# Designing a minibinder against a Hydrogenophaga Mop domain

A lone tryptophan stands out among the mostly aliphatic residues of this binding site. It belongs to the target, a Mop domain-containing protein from an unclassified Hydrogenophaga, and its partner here is a 64-residue minibinder. The structures are computed rather than measured, and so is every gain, loss or tie reported below.

Target sequence: MVWVQLRTPGGASLTASVTRESADLLGLAPGLEVLALCKATAVTVLSAARVATAVKGDAAAQRCSLEGRVERVAKGADRDEVVLALEVGGHWVGFAPHPSTARVGSRAVATMPYAAFVVGLVG

Starting binder sequence: SAGVRFADSRGTVPVTSSDPRIQRASRRLSRKLRRYAFSDDADEPFRDAVAEYNRELRRILRES

Structure prediction before any mutation:
């Protein structure tokens, strides 16, 4: 496995793990743009305050956090499905565990393990 | 360092190319990812779908 450093449009760093074969196939080099893909079930939606307490120390080094605004909430039995409009772009789905303060229009953070990211070529 | 563009976590894959082959490959990937995006058990199929897409795009780009 090879760890690669990627730069988001906002200038923040993202670390992804890829196999050496995948790195070779992708042709990773400075200036290349790639897709970062992540399954919705790997995305947890929390308030910024809850991220600050939940993602500390060694755990912070293992997780990515992306800020956004809540666009839609669908209530579930043990977690709510939340659609976020991310600052970095795109509409992402994640899950807010109960109890949740996620409401349409509120700010929230999508957090996920770096290991959950899969890297793709830009089409 | 490489730059990053984020795909929708629901499996919507952004496409900037007008090449029909690339557009088809991206749509194919999107359909597979949407199938897997909401399943806790689908990590391997999710990764496999992206790997297949990467191979197809690399082939198209080399031929272009």
């Amino acid at each position: 496995m090879v760890w690669v450093q990627l730069r988001t449009p906002g200038g923040a760093s993202l670390t992804a793990s890829v196999t050496r074969e995948s790195a070779d196939l992708l042709g990773l080099a400075p200036g290349l743009e790639v897709l970062a893909l992540c399954k919705a079930t790997a995305v947890t939606v929390l308030s910024a305050a809850r991220v600050a307490t939940a993602v500390k120390g060694d755990a912070a080094a293992q997780r990515c956090s992306l800020e956004g605004r809540v666009e839609r909430v669908a209530k579930g039995a043990d977690r709510d499905e939340v659609v976020l409009a991310l600052e970095v772009g795109g509409h992402w789905v994640g899950f807010a565990p109960h109890p949740s303060t996620a409401r349409v229009g509120s700010r929230a953070v999508a957090t996920m393990p770096y290991a959950a990211f899969v890297v793709g070529l830009v089409g | 360092s490489a730059g990053v563009r984020f795909a929708d976590s629901r499996g919507t894959v952004p496409v900037t190319s007008s090449d029909p082959r690339i557009q088809r490959a991206s749509r194919r990937l999107s359909r597979k990812l949407r199938r897997y995006a909401f399943s806790d058990d689908a990590d391997e199929p999710f990764r496999d779908a992206v790997a297949e897409y990467n191979r197809e795009l690399r082939r198209i780009l080399r031929e272009s």

The tryptophan is target W92, and the binder's N-terminal strands and loops run past it, pairing with the target's backbone. The binder's second helix lies along target L37 and the stretch from V118 to G123. Each mutant is compared with the template, meaning the best design so far, and every swap is in the binder.

## The loops and the second helix

The first mutant combines R5E, S39G and L57R, and honestly, it looks like a large step backward in predicted binding. In the template, binder R5 forms a salt bridge with target E33, binder S39 hydrogen-bonds to target K39 through backbone, and binder L57 rests on target L121. The mutant has no reliable docked structure. A charge reversal, a floppier loop and a charge beside a leucine could each contribute.

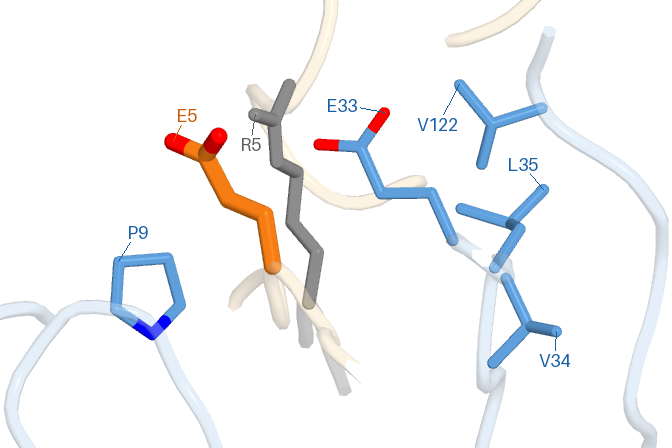
Binder R5E near target E33, V34 and L35, with the old side chain in gray, the new one in orange and target residues in blue. Each close-up shows one of several predicted models, with close polar atoms joined by dashes; only those that persist from model to model count as bonds in the text.

Y53L, applied to this binder, yields a predicted grip on the target that is far looser. The tyrosine, in the second helix, lies against target L121 and hydrogen-bonds to the backbone of L121 and G123. Leucine keeps no consistent contact, presumably because it is shorter and has no hydroxyl.

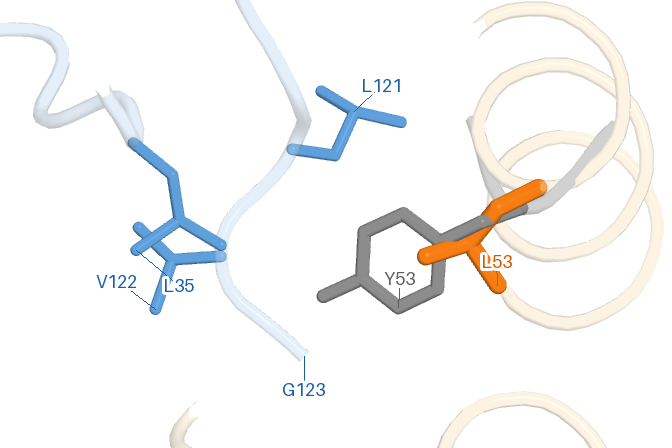
Binder Y53L with target L35, L121, V122 and G123.

The combined S1G, A37E and V50I change is predicted to hurt binding. Binder position 1 only grazes the target either way, and I50 covers target L37 and V118 just as valine does. Binder A37, in the first helix, makes backbone hydrogen bonds with target A40 and T41, whereas glutamate keeps only the one to A40. Binder S9 also trades its bond with A40 for one with target H91. The fit seems to shift, though no single swap can be blamed.

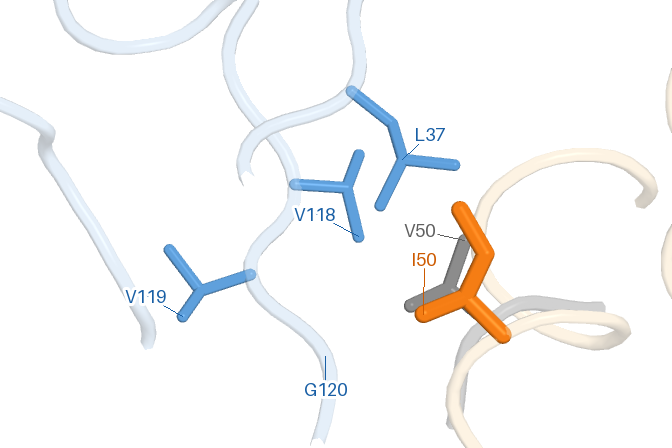
Binder V50I with target L37, V118, V119 and G120.

## The aromatic side chains and the helix flanks

On this prediction, F6L, F46A and Y53F together would make binding much weaker. Binder F6 sits among target L14, L66, V88, W92 and F117, while binder F46 covers target L37, C38, K39 and V118. The swaps shrink both side chains and remove the hydroxyl from binder Y53. No trustworthy complex emerges, plausibly because several anchors are trimmed at once.

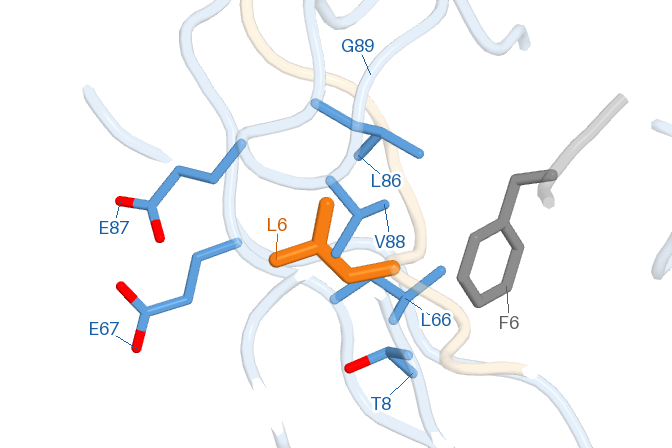
Binder F6L, laid onto the earlier design's pose, near target T8, L66 and V88.

Following R55Y, modelled binding is essentially unaltered. Arginine and tyrosine both lean on target L25 from the second helix. That contact probably needs only some nonpolar surface, which either the arginine stem or a ring can supply. The template keeps R55.

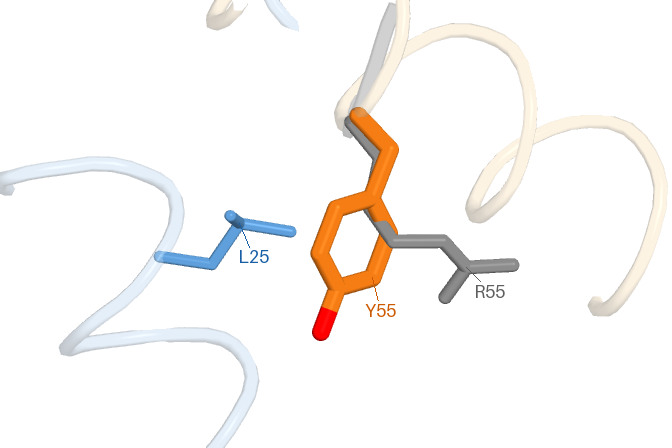
Binder R55Y beside target L25.

With S17V, I22V and A37S, affinity is estimated to be far lower than the template's. In the template, binder S17 shares a backbone hydrogen bond with target G123, binder I22 touches that same glycine, and binder A37 bonds to the target's A40 and T41. The mutant cannot be placed with confidence. The swaps look mild, and the old contacts do not reveal which matters.

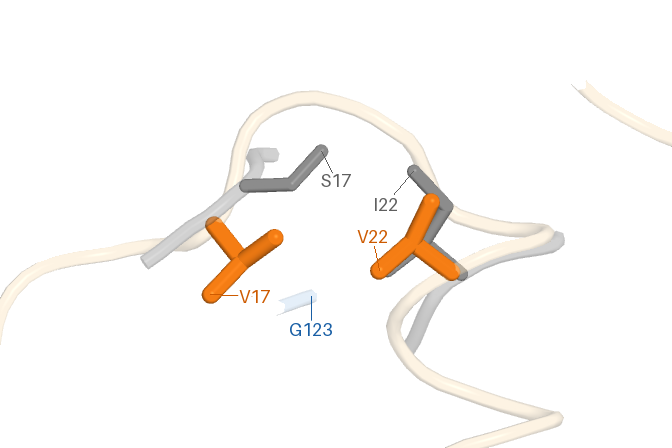
Binder S17V and I22V, laid onto the earlier design's pose, near target G123.

## The paired strands and their supports

Honestly, the G3E mutant looks like an improvement in predicted binding. Binder G3, in the first strand, offers only backbone hydrogen bonds to target L32 and V34. Glutamate keeps them and adds contact with target G31 and E33. Since E33 is also acidic, the gain more likely comes from the added surface, or from a strand made less flexible by losing glycine. Nearby, binder F6 leaves target T8 and gains a backbone bond with target A36. G3E enters the template.

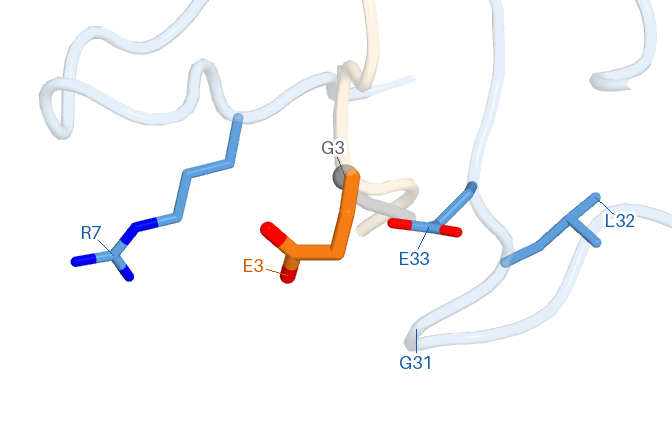
Binder G3E with target R7, G31, L32 and E33.

D8S, applied to this new template, yields a binder predicted to be tighter. Both residues make the same backbone hydrogen bonds from the second strand to target A36 and C38, so the direct contacts do not explain the gain. One possibility is that a small neutral side chain is easier than a carboxylate to tuck against this largely nonpolar surface. D8S is carried forward.

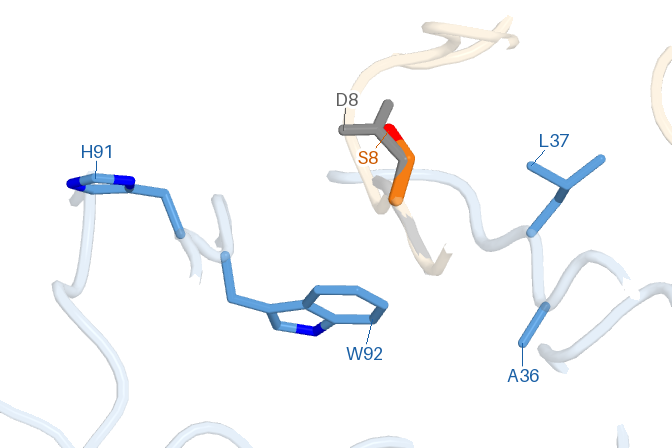
Binder D8S with target A36, L37, H91 and W92.

The R5E change, now made alone, is expected to hurt binding. The loop position keeps its backbone bond with target V34 and its contact with target V122, but the salt bridge to target E33 becomes a close approach of two negative charges. Turning attraction into repulsion is the natural explanation. It may also account for part of the first mutant's loss.

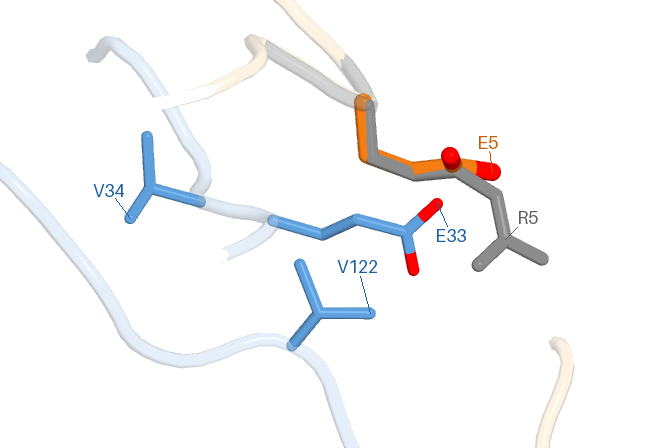
Binder R5E with target E33, V34 and V122.

On this prediction, F6L with A42E and R55L would make binding far weaker. By now, the steady contact of binder position 6 is its backbone bond with target A36, which leucine preserves. Binder position 42 still just brushes target K39, and L55 still meets target L25. Elsewhere, binder S9 loses target C38 and binder N54 loses L25, but these modest changes leave so large a drop unexplained.

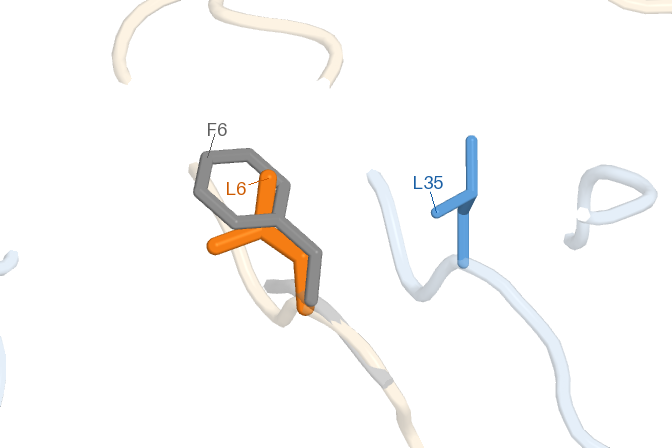
Binder F6L beside target L35.

Following A2L, predicted binding stays about the same. Alanine, in the first strand, touches target V34 and makes backbone bonds with target Q5 and R7. Leucine keeps all this and also reaches target V4, L6 and L28, while binder R5 loses its packing against target E33. More hydrophobic contact does not automatically mean a better design, and A2 stays.

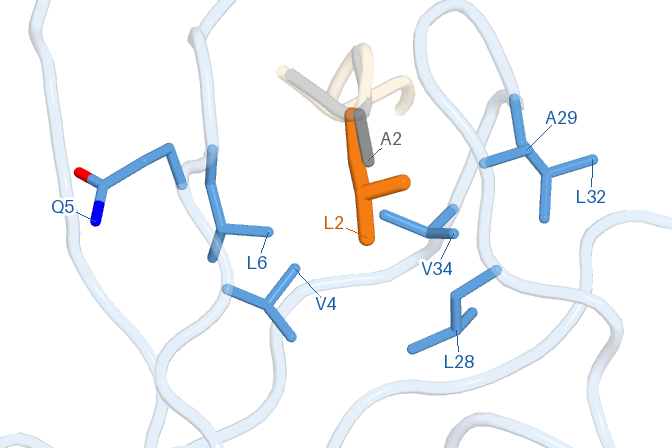
Binder A2L with target V4, L6, L28 and V34.

The F6L, F46S and V50T mutant's affinity is estimated to be far below the template's. Binder F46 and V50 normally share a hydrophobic patch formed by target L37 and V118, and binder F6 pairs with target A36. The mutant has no dependable bound arrangement. Putting hydroxyl groups on that patch is a plausible cause, but F6L appears in other large losses too, always with companions, so the effects cannot be separated.

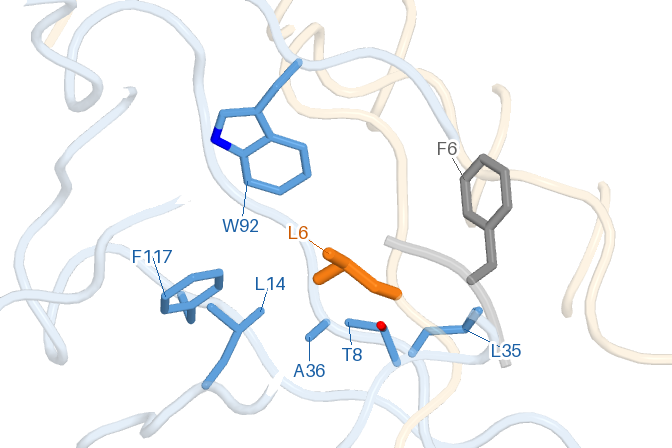
Binder F6L with target T8, L14, A36, W92 and F117.

## Along the two helices

Honestly, the S1N, L29N and L33V mutant looks like a major step backward in the prediction. Binder N1 keeps the backbone bond with target G31 but gives up serine's contact with target Q5. Binder L29 and L33, in the first helix, only skim target L37, and their replacements make no lasting contact. Binder Y53 also loses target L35. The leucines may mainly support the binder's own fold, though that is an inference from a triple mutant.

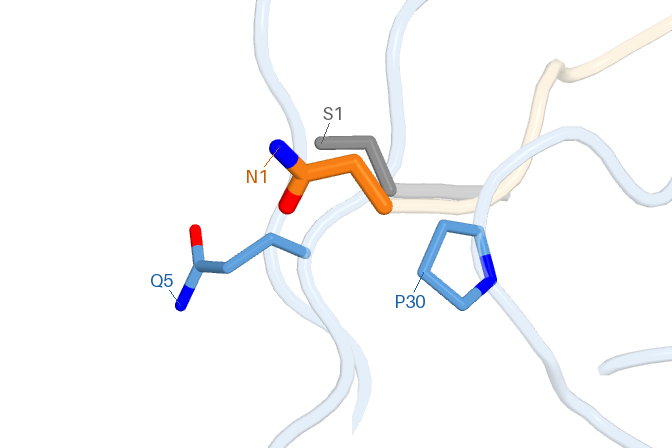
Binder S1N near target Q5 and P30.

N54R, applied to the template, yields a much looser binder by this estimate. Binder N54 nestles against target L25, G120 and L121 and hydrogen-bonds to the backbone of V119 and L121. With arginine, no credible complex is found. A compact amide can both donate and accept hydrogen bonds, whereas arginine's long, charged side chain probably cannot fit the same space.

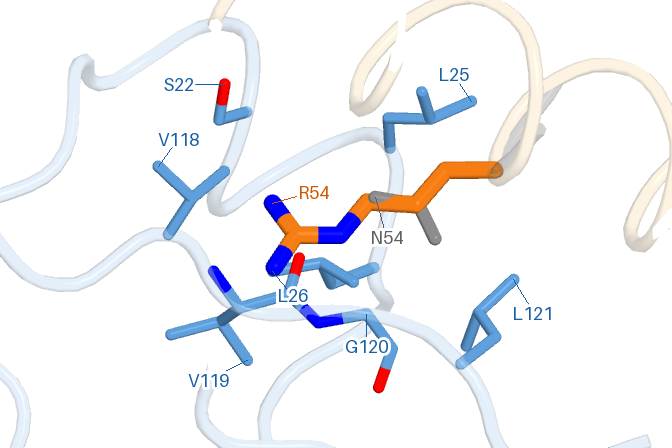
Binder N54R, laid onto the earlier design's pose, with target L25, V119, G120 and L121.

## The first strand and the loops

The joint V4I, R10N and S39Q change helps binding in the model. Binder I4 retains valine's contacts with target L6, R7, T8 and A36 and extends to L14. Binder N10 touches target V93 as arginine does, and binder Q39 keeps the backbone hydrogen bond to target K39 but drops the one to T41. Binder E3 also gains a salt bridge with target R7. Fuller hydrophobic packing and the new ion pair are both reasonable explanations, but credit belongs to the set, and all three swaps join the template.

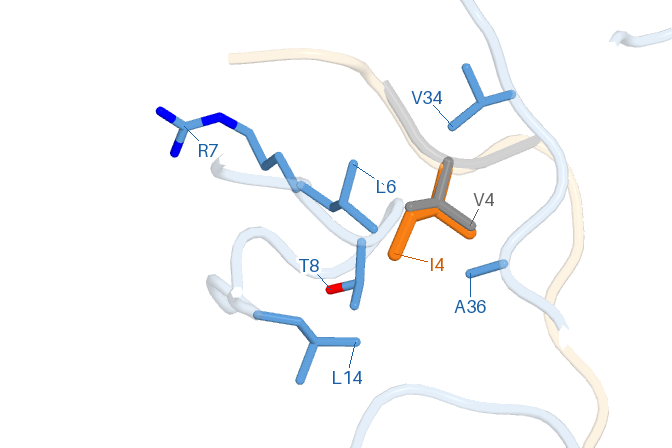
Binder V4I with target L6, R7, T8, L14 and A36.

## The target's C-terminal stretch and the loop at K39

On this prediction, N54P would make binding much weaker. Proline still touches target L121, but the hydrogen bonds to the target's V119 and L121 backbone vanish, as does binder Y53's bond to L121. Proline can also distort a helix. Together with N54R, this suggests that the asparagine's particular size and bonding pattern matter.

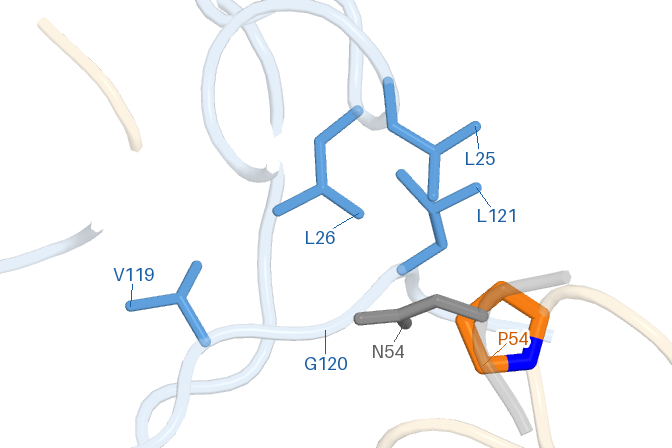
Binder N54P with target L25, V119, G120 and L121.

Following Y53L, tried again on the current template, computed binding is reduced. Here tyrosine lies on target L35 and hydrogen-bonds to the backbone of target L121, and leucine again holds no stable contact. The drop is plain, though smaller than before. Seeing it in two backgrounds strengthens the case that this position needs tyrosine's reach, its hydroxyl or both.

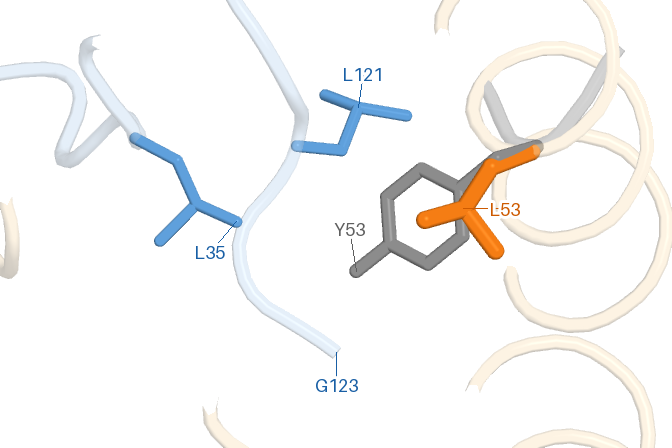
Binder Y53L with target L35, L121 and G123.

The I22K mutant's affinity is estimated to be close to the template's. Both side chains touch target G123 from the first helix, and binder Y53 picks up a hydrogen bond to that glycine's backbone. Lysine's hydrocarbon stem can apparently stand in for isoleucine at this edge. The template keeps I22.

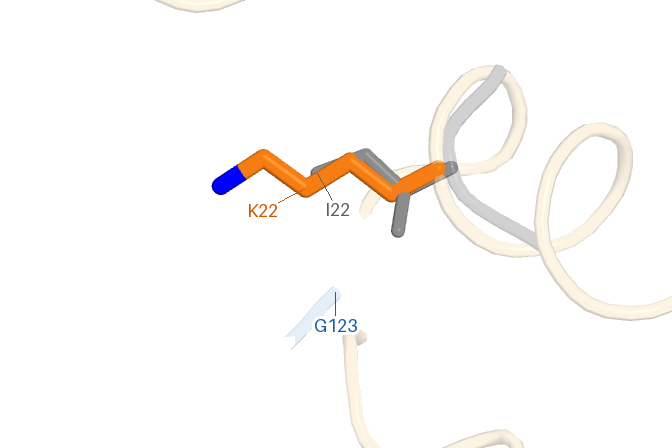
Binder I22K beside target G123.

Honestly, the A37H mutant looks like a step backward for predicted binding. Histidine preserves alanine's backbone bonds with target A40 and T41 and adds contact with target K39, so no lost bond explains the result. A bulky, polar ring may simply be awkward so close to the target's backbone. The earlier mutants carrying glutamate or serine here also lose ground, although neither isolates the position.

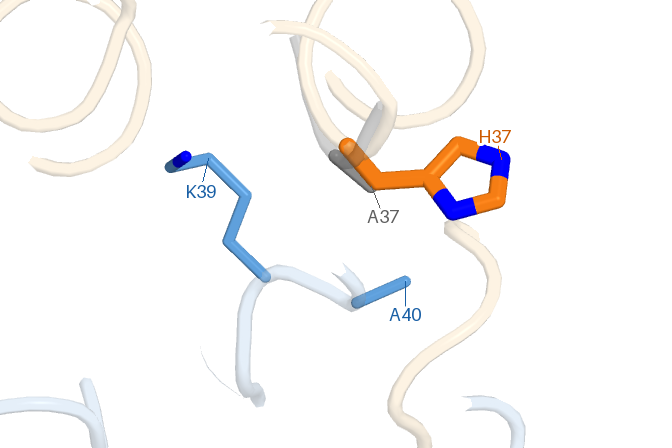
Binder A37H with target K39 and A40.

## The resulting interface

The best design carries G3E, V4I, D8S, R10N and S39Q. It is predicted to bind far better than the starting binder, and its interface is modelled with confidence.

Final binder sequence: SAEIRFASSNGTVPVTSSDPRIQRASRRLSRKLRRYAFQDDADEPFRDAVAEYNRELRRILRES

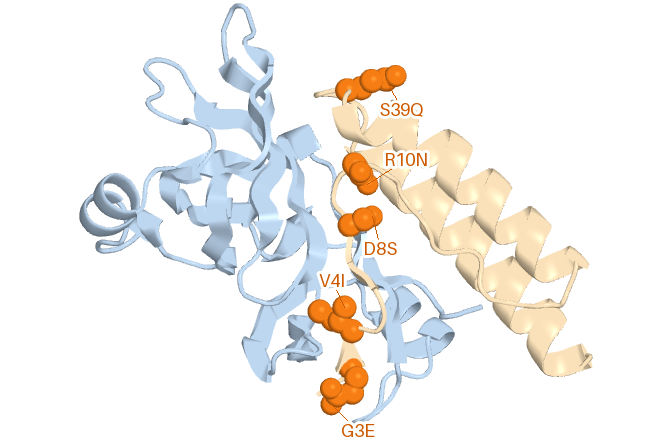
The whole final complex, with the target in pale blue, the binder in pale orange and side chains that differ from the start as orange spheres.

The predictions favor a binder that pairs its backbone with target R7 and the strand running from L32 to C38. Along that pairing, they prefer glutamate to glycine at binder position 3, a positive side chain at 5 facing target E33, and small, neutral serine over aspartate at 8, near target W92. Isoleucine at 4 fits the nonpolar surface around target L6 and L14, though it is supported only together with N10 and Q39.

On the helical side, the clearest preferences are binder Y53 and N54, whose polar groups reach the target's backbone at V119 and L121. Hydrophobic F46 and V50 over target L37 and V118 look worth keeping, as do F6, L29 and L33, although that evidence comes from combined swaps. Alanine suits binder position 37, while positions 2, 22 and 55 each tolerate a different side chain with no predicted gain. The predictions argue against an acid at 5, histidine at 37, leucine at 53, arginine or proline at 54, and trimming several hydrophobic side chains at once.